# Antibody Fv variants against bis(5'-nucleosyl)-tetraphosphatase (symmetrical) from Atopostipes

Target sequence: MINSEPVVYSGMYTSYTREQLIDLVKKKMSKKRFEHVLRVEKTAIQLAREYAADVEKASIAALLHDVAKEQSEAEMRDIVISENLNLDLLQFGSQIWHAPVGSILAEREYGISDDEILEAIKYHTIAAPEMSLIAQIIFVADYIEPGRTHEAAKEARKLASYSLRDAVRFEITQTIKYLVEKEERIYPSAIDAYNAWIERKMS

Starting Fv, heavy chain (HC) and light chain (LC), each numbered sequentially: VH: QVQLVQSGAEVKKPGASVKVSCKASGYTGLFFFMQWVRQAPGQGLEWMGEIFFWDGEPEYTENFKDRVTMTRDTSTSTVYMELSSLRSEDTAVYYCARPLPQTPDGPRRLVWGQGTLVTVSS VL: DIQMTQSPSSLSASVGDRVTITCGASENIGYGLNWYQQKPGKAPKLLIYGADNLADGVPSRFSGSGSGTDFTLTISSLQPEDFATYYCQNDHSLPYTFGQGTKVEIK

Folding the sequences together gives this model.
Amino acid sequence: MINSEPVVYSGMYTSYTREQLIDLVKKKMSKKRFEHVLRVEKTAIQLAREYAADVEKASIAALLHDVAKEQSEAEMRDIVISENLNLDLLQFGSQIWHAPVGSILAEREYGISDDEILEAIKYHTIAAPEMSLIAQIIFVADYIEPGRTHEAAKEARKLASYSLRDAVRFEITQTIKYLVEKEERIYPSAIDAYNAWIERKMS
Amino acid sequence: QVQLVQSGAEVKKPGASVKVSCKASGYTGLFFFMQWVRQAPGQGLEWMGEIFFWDGEPEYTENFKDRVTMTRDTSTSTVYMELSSLRSEDTAVYYCARPLPQTPDGPRRLVWGQGTLVTVSS
Amino acid sequence: DIQMTQSPSSLSASVGDRVTITCGASENIGYGLNWYQQKPGKAPKLLIYGADNLADGVPSRFSGSGSGTDFTLTISSLQPEDFATYYCQNDHSLPYTFGQGTKVEIK
């Protein structure tokens, strides 16, 4: 069995081939951001294989997860308003807008209609109290991809080796801890996610 | 299925070294631990240490830290355990073992290699 | 290092008997305890993890209990295939030490 079998898209979730989607995403961002996206995709594919998740969905969601990351604040604000996203987002900095906006762009500009793929993009920065397996994979993959060198990423990689759930809980906890240490505002749904995931028992 | 295939039996003299390999086959991820456990004839299981495959960082028990070296080869998905300064007391079956990721709705799984007999005799 | 002490070291039992094996840890390990079964010439097989959870493919006649320092493996109705040696293991903190084993033999 080969651990690196290429992912071939079925056409069920997008009309683009993987190579075509990569080319489109490359045009939306800086080289540094694009290289991160590719590392996230590779990590997400491996996690999907290990956790018996849909590898194609993991690939698509990873490639698209940051598609809004380098979009202008004005454009993101317009999408938050026109798509009737949670308007509470506008009370916070634009750094938390790109995940929900990216989910909208994935649907509108890339033709993604699969709810799990869109959810994984939507929740990849803040998480949520309930997340599909794909959403959990993207959330963790973004945190542990090979380019991350900080100590929390090292620990999360070890947790992900045996429990995706423990890796998610750890990442949410570390993110809250970081925000508190930096005296940054915490978007309320991040606290809801934290409370939900800390109440879960390891099993 | 993930399977662990170990190298064959070895016969060594006291003072020599042995290097046992453990090759992972099947679908395997980037991030996993490989543990090593030995069992002398008629004796119980003895945990020796582990290595995190991603970064190659090992952890050893005190009893073995001065004589054991664990390494990995990412290109072949293989982990190695080398035990130096062999004594007759090191005669044992050496196992590699890998905890598998626990899926959200599934039970925990653990895979063992078939074991490698190392015999140390003068 | 955490010391794991099993009792008894061996026992003889008949098919259908209820068998109980205990494992004591030298310090509090919470629920971080595994149980293994090993038959002669075979690698060990994980039975119980997290003190009381059945591993994949393990029959329901096996159960685990306990926390902290005192743990128990129970086989409710011993079957012919259960004659083996059983080990507990600390899974709470490094090093992941094993107990010395309990051999279960047919009477």
């Amino acid at each position: 069995m080969i651990n690196s079998e290429p992912v071939v898209y079925s056409g069920m979730y997008t009309s683009y081939t993987r190579e075509q989607l990569i080319d489109l995403v490359k045009k939306k961002m800086s080289k540094k951001r694009f290289e991160h996206v590719l590392r996230v995709e590779k990590t997400a594919i491996q996690l999907a294989r290990e956790y018996a998740a849909d590898v194609e969905k993991a690939s698509i969601a990873a490639l698209l997860h940051d598609v809004a990351k380098e979009q202008s604040e004005a454009e993101m604000r317009d999408i938050v308003i026109s798509e009737n996203l949670n308007l509470d987002l506008l009370q916070f900095g634009s750094q938390i807008w790109h995940a929900p906006v990216g989910s909208i762009l994935a649907e509108r500009e890339y033709g993604i209609s699969d709810d799990e793929i869109l959810e994984a993009i939507k929740y990849h920065t803040i998480a949520a109290p309930e997340m599909s397996l794909i959403a959990q994979i993207i959330f963790v993959a973004d945190y542990i991809e090979p380019g991350r060198t900080h100590e929390a990423a090292k620990e999360a990689r070890k947790l992900a080796s045996y429990s995706l759930r423990d890796a998610v809980r750890f990442e949410i906890t570390q993110t809250i801890k970081y925000l508190v240490e930096k005296e940054e505002r915490i978007y309320p749904s991040a606290i809801d996610a934290y409370n939900a995931w800390i109440e879960r028992k390891m099993s | 299925q993930v399977q662990l295939v170990q190298s064959g039996a070895e016969v060594k003299k006291p003072g020599a070294s042995v290097k046992v390999s453990c090759k992972a086959s099947g679908y395997t991820g980037l991030f996993f631990f490989m543990q090593w456990v030995r069992q002398a004839p008629g004796q119980g299981l003895e945990w020796m240490g582990e290595i995190f495959f991603w970064d190659g960082e090992p952890e050893y028990t005190e009893n073995f830290k001065d004589r054991v070296t664990m390494t990995r080869d990412t290109s072949t998905s293989t982990v190695y355990m080398e035990l130096s300064s062999l004594r007759s007391e090191d005669t044992a079956v050496y196992y590699c073992a890998r905890p598998l990721p626990q899926t959200p709705d599934g039970p925990r799984r653990l895979v063992w290699g078939q074991g490698t007999l190392v015999t140390v005799s003068s | 290092d955490i010391q794991m002490t099993q009792s008894p070291s061996s026992l003889s039992a008949s098919v259908g008997d209820r068998v109980t094996i205990t494992c004591g840890a030298s310090e509090n390990i919470g629920y971080g305890l595994n149980w293994y079964q090993q038959k002669p010439g075979k690698a060990p097989k994980l039975l119980i993890y997290g003190a009381d959870n059945l591993a994949d493919g393990v029959p329901s006649r096996f159960s685990g209990s306990g926390s902290g320092t005192d743990f128990t493996l129970t086989i409710s109705s011993l079957q012919p295939e259960d004659f083996a040696t059983y080990y507990c293991q600390n899974d709470h903190s490094l090093p992941y030490t094993f107990g010395q084993g309990t051999k279960v033999e047919i009477k």

Every structure and outcome here was computed, and none was measured in a laboratory.

## HC phenylalanine 31 to arginine and phenylalanine 32 to aspartate

Changing HC phenylalanine 31 to arginine and phenylalanine 32 to aspartate gave a large predicted loss against the starting design, the first incumbent. HC Phe31 had rested against target Ile144 and Arg157, while HC Phe32 only grazed target Ser161. The variant could not be placed reliably. A positive charge beside target Arg157 may have been unfavorable, but neither substitution was tested alone.

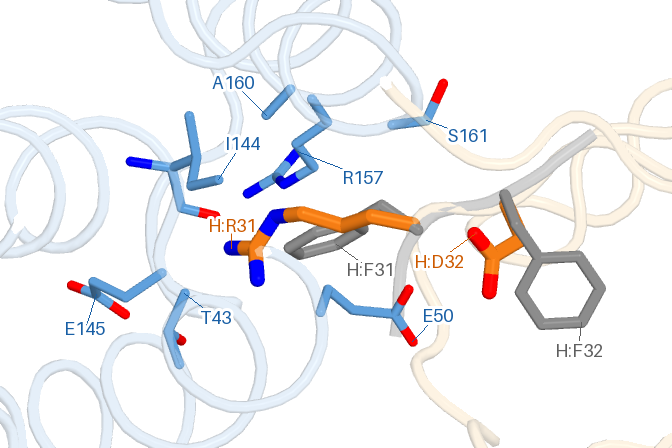
HC Arg31 and Asp32 laid onto the earlier pose near target Ile144, Arg157 and Ser161, with old side chains gray, new ones orange and target residues blue. The close-ups each come from a single predicted structure, whose polar contacts are dashed; some don't hold up in repeat predictions, and the text doesn't count them.

## HC glycine 29 to histidine and phenylalanine 32 to leucine

With HC glycine 29 changed to histidine and phenylalanine 32 to leucine, the variant was predicted to bind much more weakly. The HC Gly29 backbone had hydrogen-bonded to target Glu50, and again no dependable pose emerged. The loop may need glycine's flexibility, or HC Phe32, replaced in both variants so far, may support its shape.

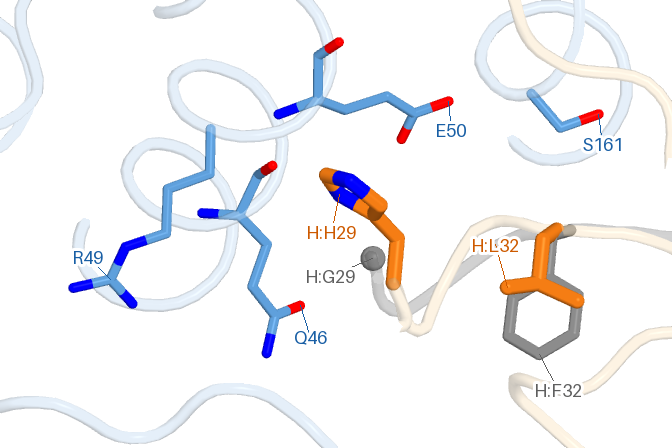
HC glycine 29 to histidine and phenylalanine 32 to leucine, with target Gln46, Arg49, Glu50 and Ser161.

## HC phenylalanine 52 to tyrosine

The predicted effect of HC phenylalanine 52 to tyrosine was strongly negative. The phenylalanine had touched target Arg157 and Lys158, and the tyrosine kept only Arg157. The Fv moved, gaining a salt bridge from HC Glu50 to target Lys158, but HC Gly29 lost its hydrogen bond and HC Phe31 left target Ile144 and Arg157. The added hydroxyl may have been hard to accommodate.

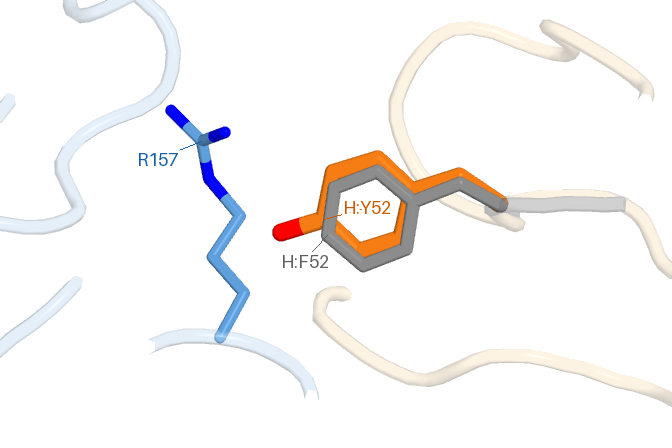
HC phenylalanine 52 to tyrosine beside target Arg157, with the old binder laid onto the new pose.

## HC tryptophan 54 to phenylalanine

The variant with HC tryptophan 54 changed to phenylalanine was predicted to bind worse. The smaller ring kept target Pro146 and added Lys42 and Gln46 as the Fv resettled. Elsewhere, HC Phe52, Thr103 and Pro104 parted from target Lys158, Tyr51 and Leu133, respectively, so the local additions came with losses in other loops.

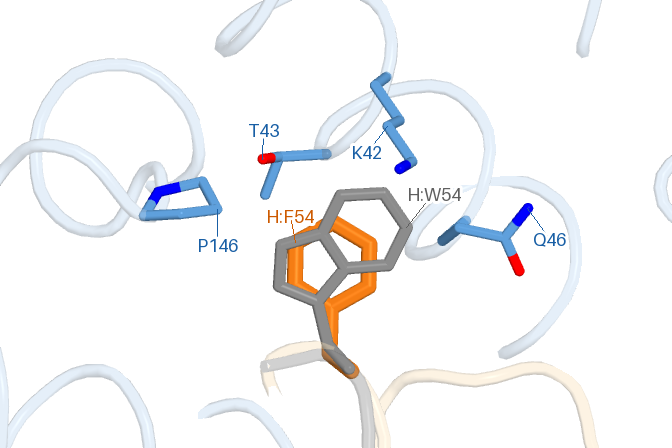
HC tryptophan 54 to phenylalanine near target Lys42, Gln46 and Pro146, with the old binder laid onto the new pose.

## HC phenylalanine 33 to tyrosine and tryptophan 54 to phenylalanine

Pairing HC phenylalanine 33 to tyrosine with tryptophan 54 to phenylalanine also gave a predicted loss. HC Tyr33 kept the old contact with target Lys158 and added Ser161, while HC Phe54 sat as before. The Fv shifted, and HC Arg98 lost its salt bridge to target Glu50. Since HC Phe54 was unfavorable alone, the tyrosine's own effect was unclear.

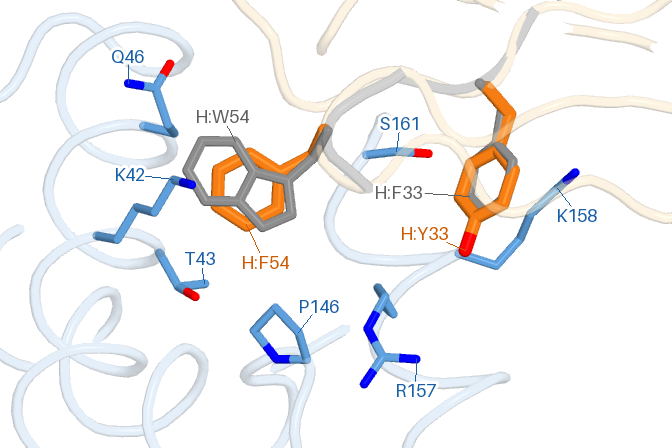
HC Tyr33 and Phe54 near target Gln46, Pro146, Lys158 and Ser161, with the old binder laid onto the new pose.

## HC tryptophan 54 to phenylalanine and glutamine 102 to methionine

For HC tryptophan 54 to phenylalanine plus glutamine 102 to methionine, the predicted effect was negative. HC Gln102 had formed a backbone-to-backbone hydrogen bond with target Tyr162. The methionine lacked it and lay against target Ser163. The contacts lost with HC Phe54 alone disappeared here too, suggesting that it again drove the rearrangement.

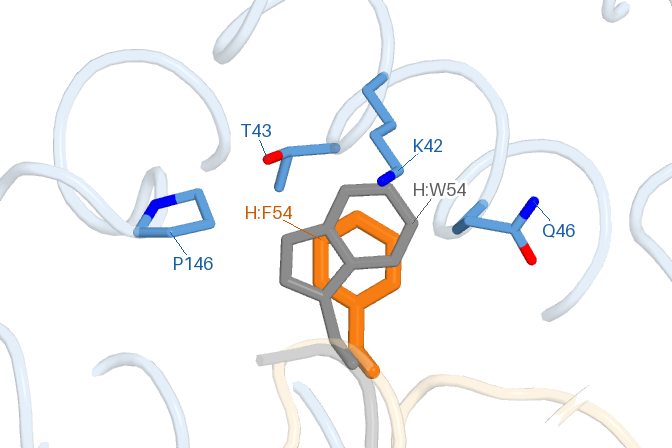
HC tryptophan 54 to phenylalanine near target Lys42, Thr43, Gln46 and Pro146, with the old binder laid onto the new pose.

## HC phenylalanine 33 to arginine

With HC phenylalanine 33 changed to arginine, the Fv was predicted to bind more weakly. The arginine left target Lys158, hydrogen-bonded to Ser161 and touched Tyr162. The binder moved, and HC Gly29 lost its bond to target Glu50. A positive side chain was probably a poorer neighbor for the lysine than a ring able to cover its hydrocarbon stem.

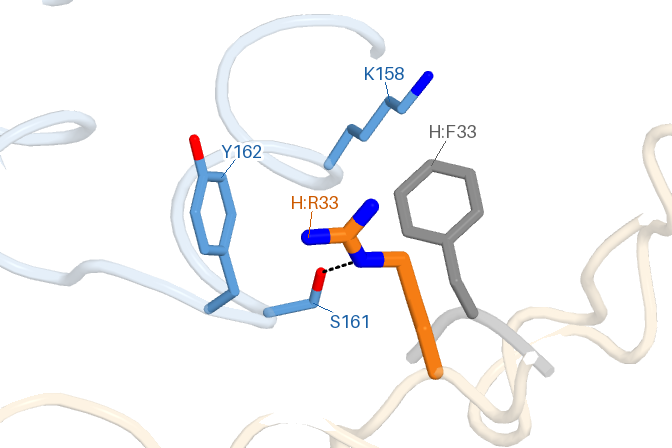
HC phenylalanine 33 to arginine, with target Lys158, Ser161 and Tyr162.

## HC aspartate 55 to leucine and glutamine 102 to methionine

HC aspartate 55 to leucine, together with glutamine 102 to methionine, produced a predicted gain, and this variant became the incumbent. The aspartate had no stable partner, whereas the leucine met target Pro146, a natural nonpolar match. HC Met102 kept the backbone bond to target Tyr162 and added Ser163. In the adjusted pose, HC Phe31 also reached target Gln46 and Leu47. The contacts dropped by HC Phe54 alone were dropped here as well, so they were evidently dispensable. Neither substitution could be credited separately.

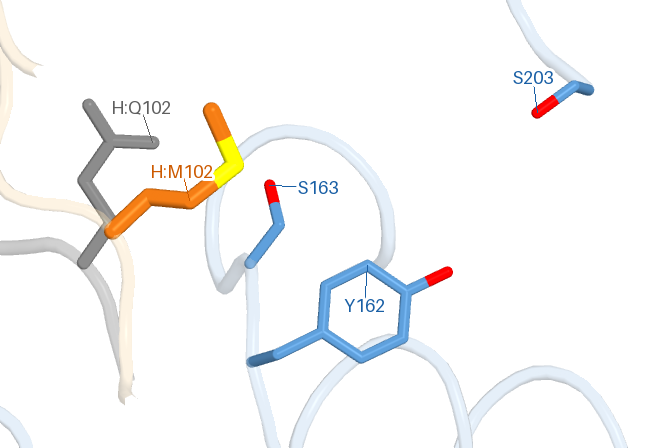
HC glutamine 102 to methionine, with target Tyr162 and Ser163.

## HC tryptophan 54 to leucine and LC glycine 32 to glutamate

Predicted binding was essentially unchanged by HC tryptophan 54 to leucine with LC glycine 32 to glutamate, and the incumbent stayed. The tryptophan had by now spanned target Lys42, Thr43, Gln46 and Pro146, while the leucine merely brushed Gln46. LC Glu32 put a negative charge near target Glu155, where the glycine had no regular contact. Both changes looked unfavorable, so the contacts did not explain the outcome.

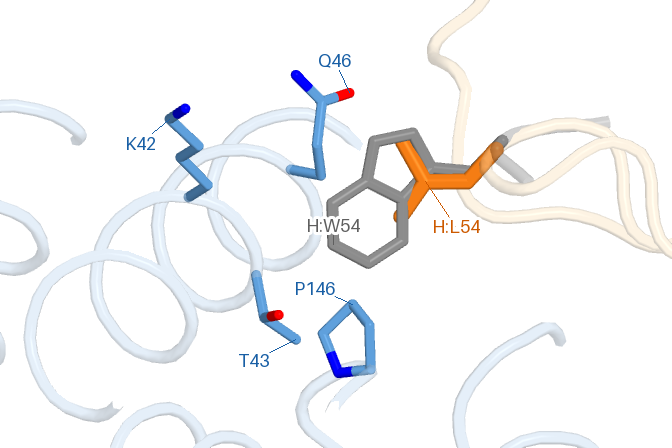
HC tryptophan 54 to leucine, with target Lys42, Thr43, Gln46 and Pro146.

## HC phenylalanine 31 to tyrosine and phenylalanine 33 to aspartate

The variant combining HC phenylalanine 31 to tyrosine and phenylalanine 33 to aspartate was predicted to bind far worse. HC Tyr31 kept the old ring's neighbors, added target Glu50 and hydrogen-bonded to the target Arg157 backbone. HC Asp33 scarcely reached target Lys158 and Ser161, which the phenylalanine had covered. Losing that cover seemed the likelier cause, despite aspartate's charge being opposite to the lysine's.

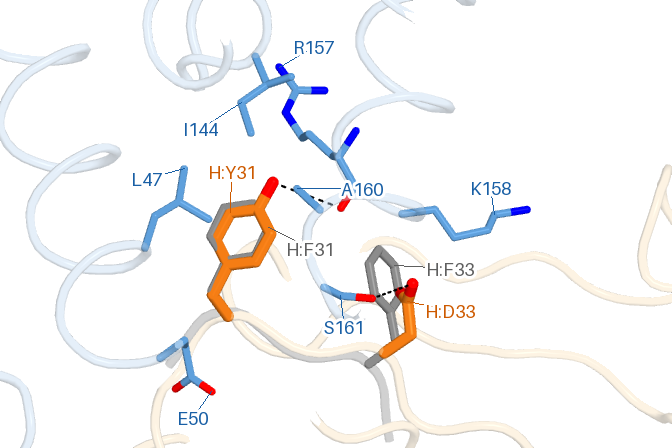
HC phenylalanine 31 to tyrosine and phenylalanine 33 to aspartate, with target Leu47, Ile144, Arg157, Lys158 and Ser161.

## HC leucine 30 to tyrosine and phenylalanine 52 to tryptophan

Changing HC leucine 30 to tyrosine and phenylalanine 52 to tryptophan made little predicted difference, and neither was kept. HC Tyr30 retained target Gln46 and traded Asn3 for Ile2. HC Trp52 lay against target Arg157 as the phenylalanine had, suggesting that a larger ring could serve the same purpose.

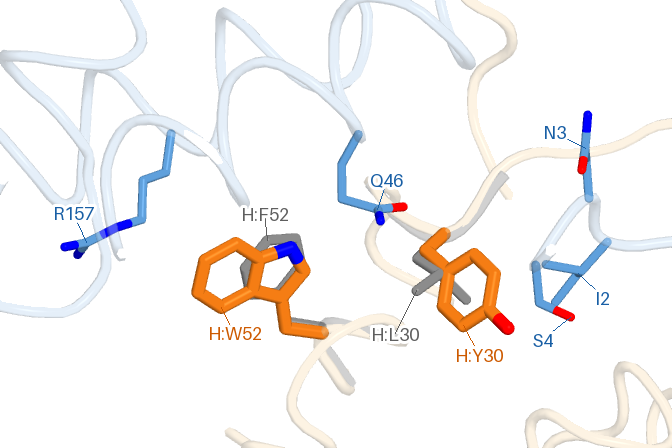
HC leucine 30 to tyrosine and phenylalanine 52 to tryptophan, with target Ile2, Asn3, Gln46 and Arg157.

## HC proline 104 to glycine

The Fv with HC proline 104 changed to glycine was predicted to bind more tightly and became the incumbent. The proline no longer had a consistent partner, and the glycine only skimmed target Arg165. Next door, however, HC Asp105 formed a salt bridge with that arginine, while one between LC Asp52 and target Lys201 disappeared. A more flexible backbone probably let the loop bring its aspartate into position.

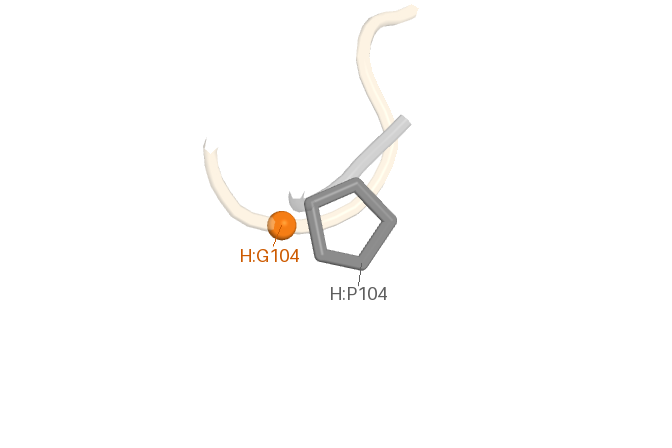
HC proline 104 to glycine, with no target residue close enough to be drawn.

## HC phenylalanine 52 to leucine

A large predicted loss followed from HC phenylalanine 52 to leucine. The leucine hardly reached target Arg157, where the ring had rested. The HC Asp105 salt bridge and a hydrogen bond from LC Tyr96 to target Lys158 also vanished. A flat aromatic face appeared to suit the arginine, although the tyrosine variant showed that not every ring would do.

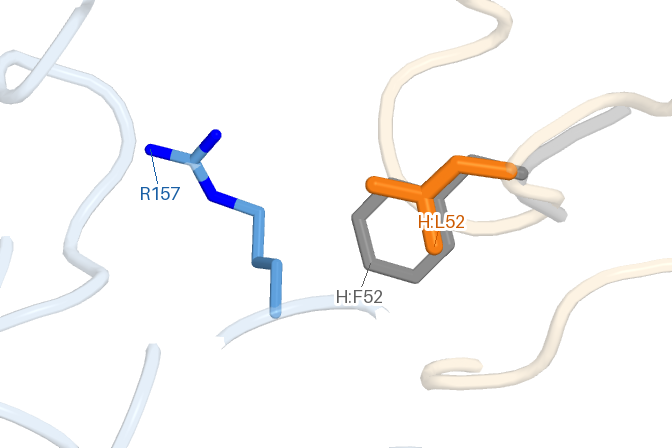
HC phenylalanine 52 to leucine beside target Arg157.

## HC threonine 103 to isoleucine and arginine 108 to leucine

With HC threonine 103 changed to isoleucine and arginine 108 to leucine, the variant was predicted to bind better, and it replaced the incumbent. The isoleucine reached target Tyr51, which the threonine had ceased to hold. The leucine preserved the arginine's contact with target Tyr162 without its charge. Nonpolar side chains plausibly suited both aromatic rings, though their contributions were not separated.

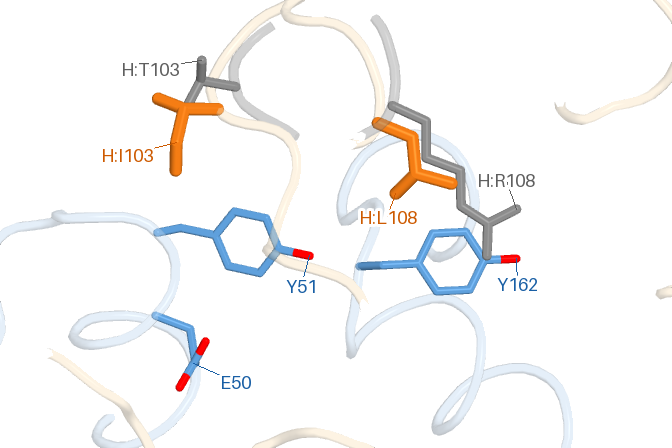
HC threonine 103 to isoleucine and arginine 108 to leucine, with target Glu50, Tyr51 and Tyr162.

## HC phenylalanine 33 to serine

HC phenylalanine 33 to serine had a strongly negative predicted effect. The serine hydrogen-bonded to target Ser161 but gave up the ring's packing there and against Lys158. The Fv shifted, breaking the salt bridge from HC Glu50 to target Lys158. As with arginine at this position, a new hydrogen bond apparently could not replace the ring.

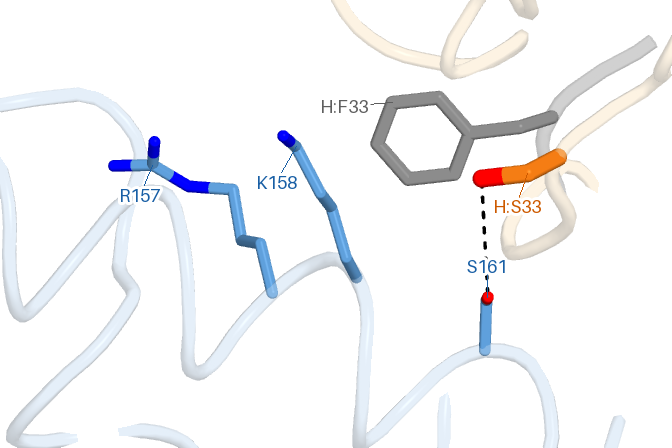
HC phenylalanine 33 to serine, with target Arg157, Lys158 and Ser161.

## The resulting design and the target's preferences

The best design carried HC Leu55, Met102, Ile103, Gly104 and Leu108, with the LC unchanged. It was predicted to bind far better than the start, with a confidently modelled interface.

Its sequence: VH: QVQLVQSGAEVKKPGASVKVSCKASGYTGLFFFMQWVRQAPGQGLEWMGEIFFWLGEPEYTENFKDRVTMTRDTSTSTVYMELSSLRSEDTAVYYCARPLPMIGDGPLRLVWGQGTLVTVSS VL: DIQMTQSPSSLSASVGDRVTITCGASENIGYGLNWYQQKPGKAPKLLIYGADNLADGVPSRFSGSGSGTDFTLTISSLQPEDFATYYCQNDHSLPYTFGQGTKVEIK

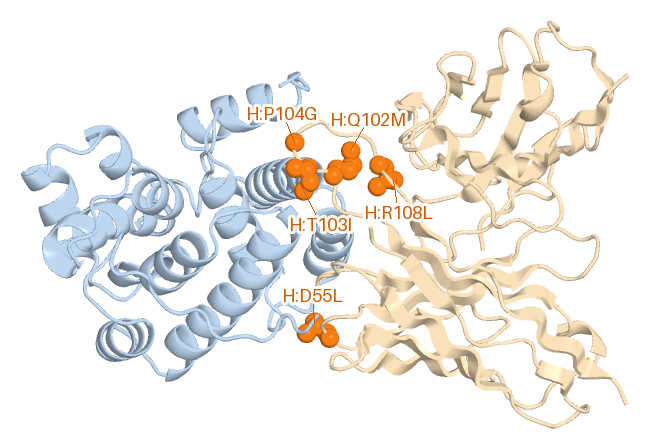
The whole final complex, with the target pale blue, the binder pale orange and side chains that differ from the start as orange spheres.

The predictions favored an aromatic core: HC Phe31 among target Leu47, Ile144, Arg157 and Ala160, HC Phe33 against target Lys158 and Ser161, and HC Phe52, or possibly tryptophan, against target Arg157. Around it they favored nonpolar side chains, with HC Leu55 at target Pro146, HC Ile103 at target Tyr51, and HC Met102 and Leu108 by target Tyr162, although these arrived in pairs.

Polar anchors completed the modelled interface. Target Glu50 engaged HC Arg98 and the HC Gly29 and Leu30 backbones, while target Lys158 engaged HC Glu50 and LC Tyr96. Target Tyr162 bonded to the HC Met102 backbone, and target Arg165 paired with HC Asp105 beside the flexible Gly104.

The predictions argued against small or charged residues at HC 33, leucine or tyrosine at HC 52, and phenylalanine at HC 54 in the starting design. They also favored leaving HC Gly29, Phe31 and Phe32 alone, though those were only changed in pairs.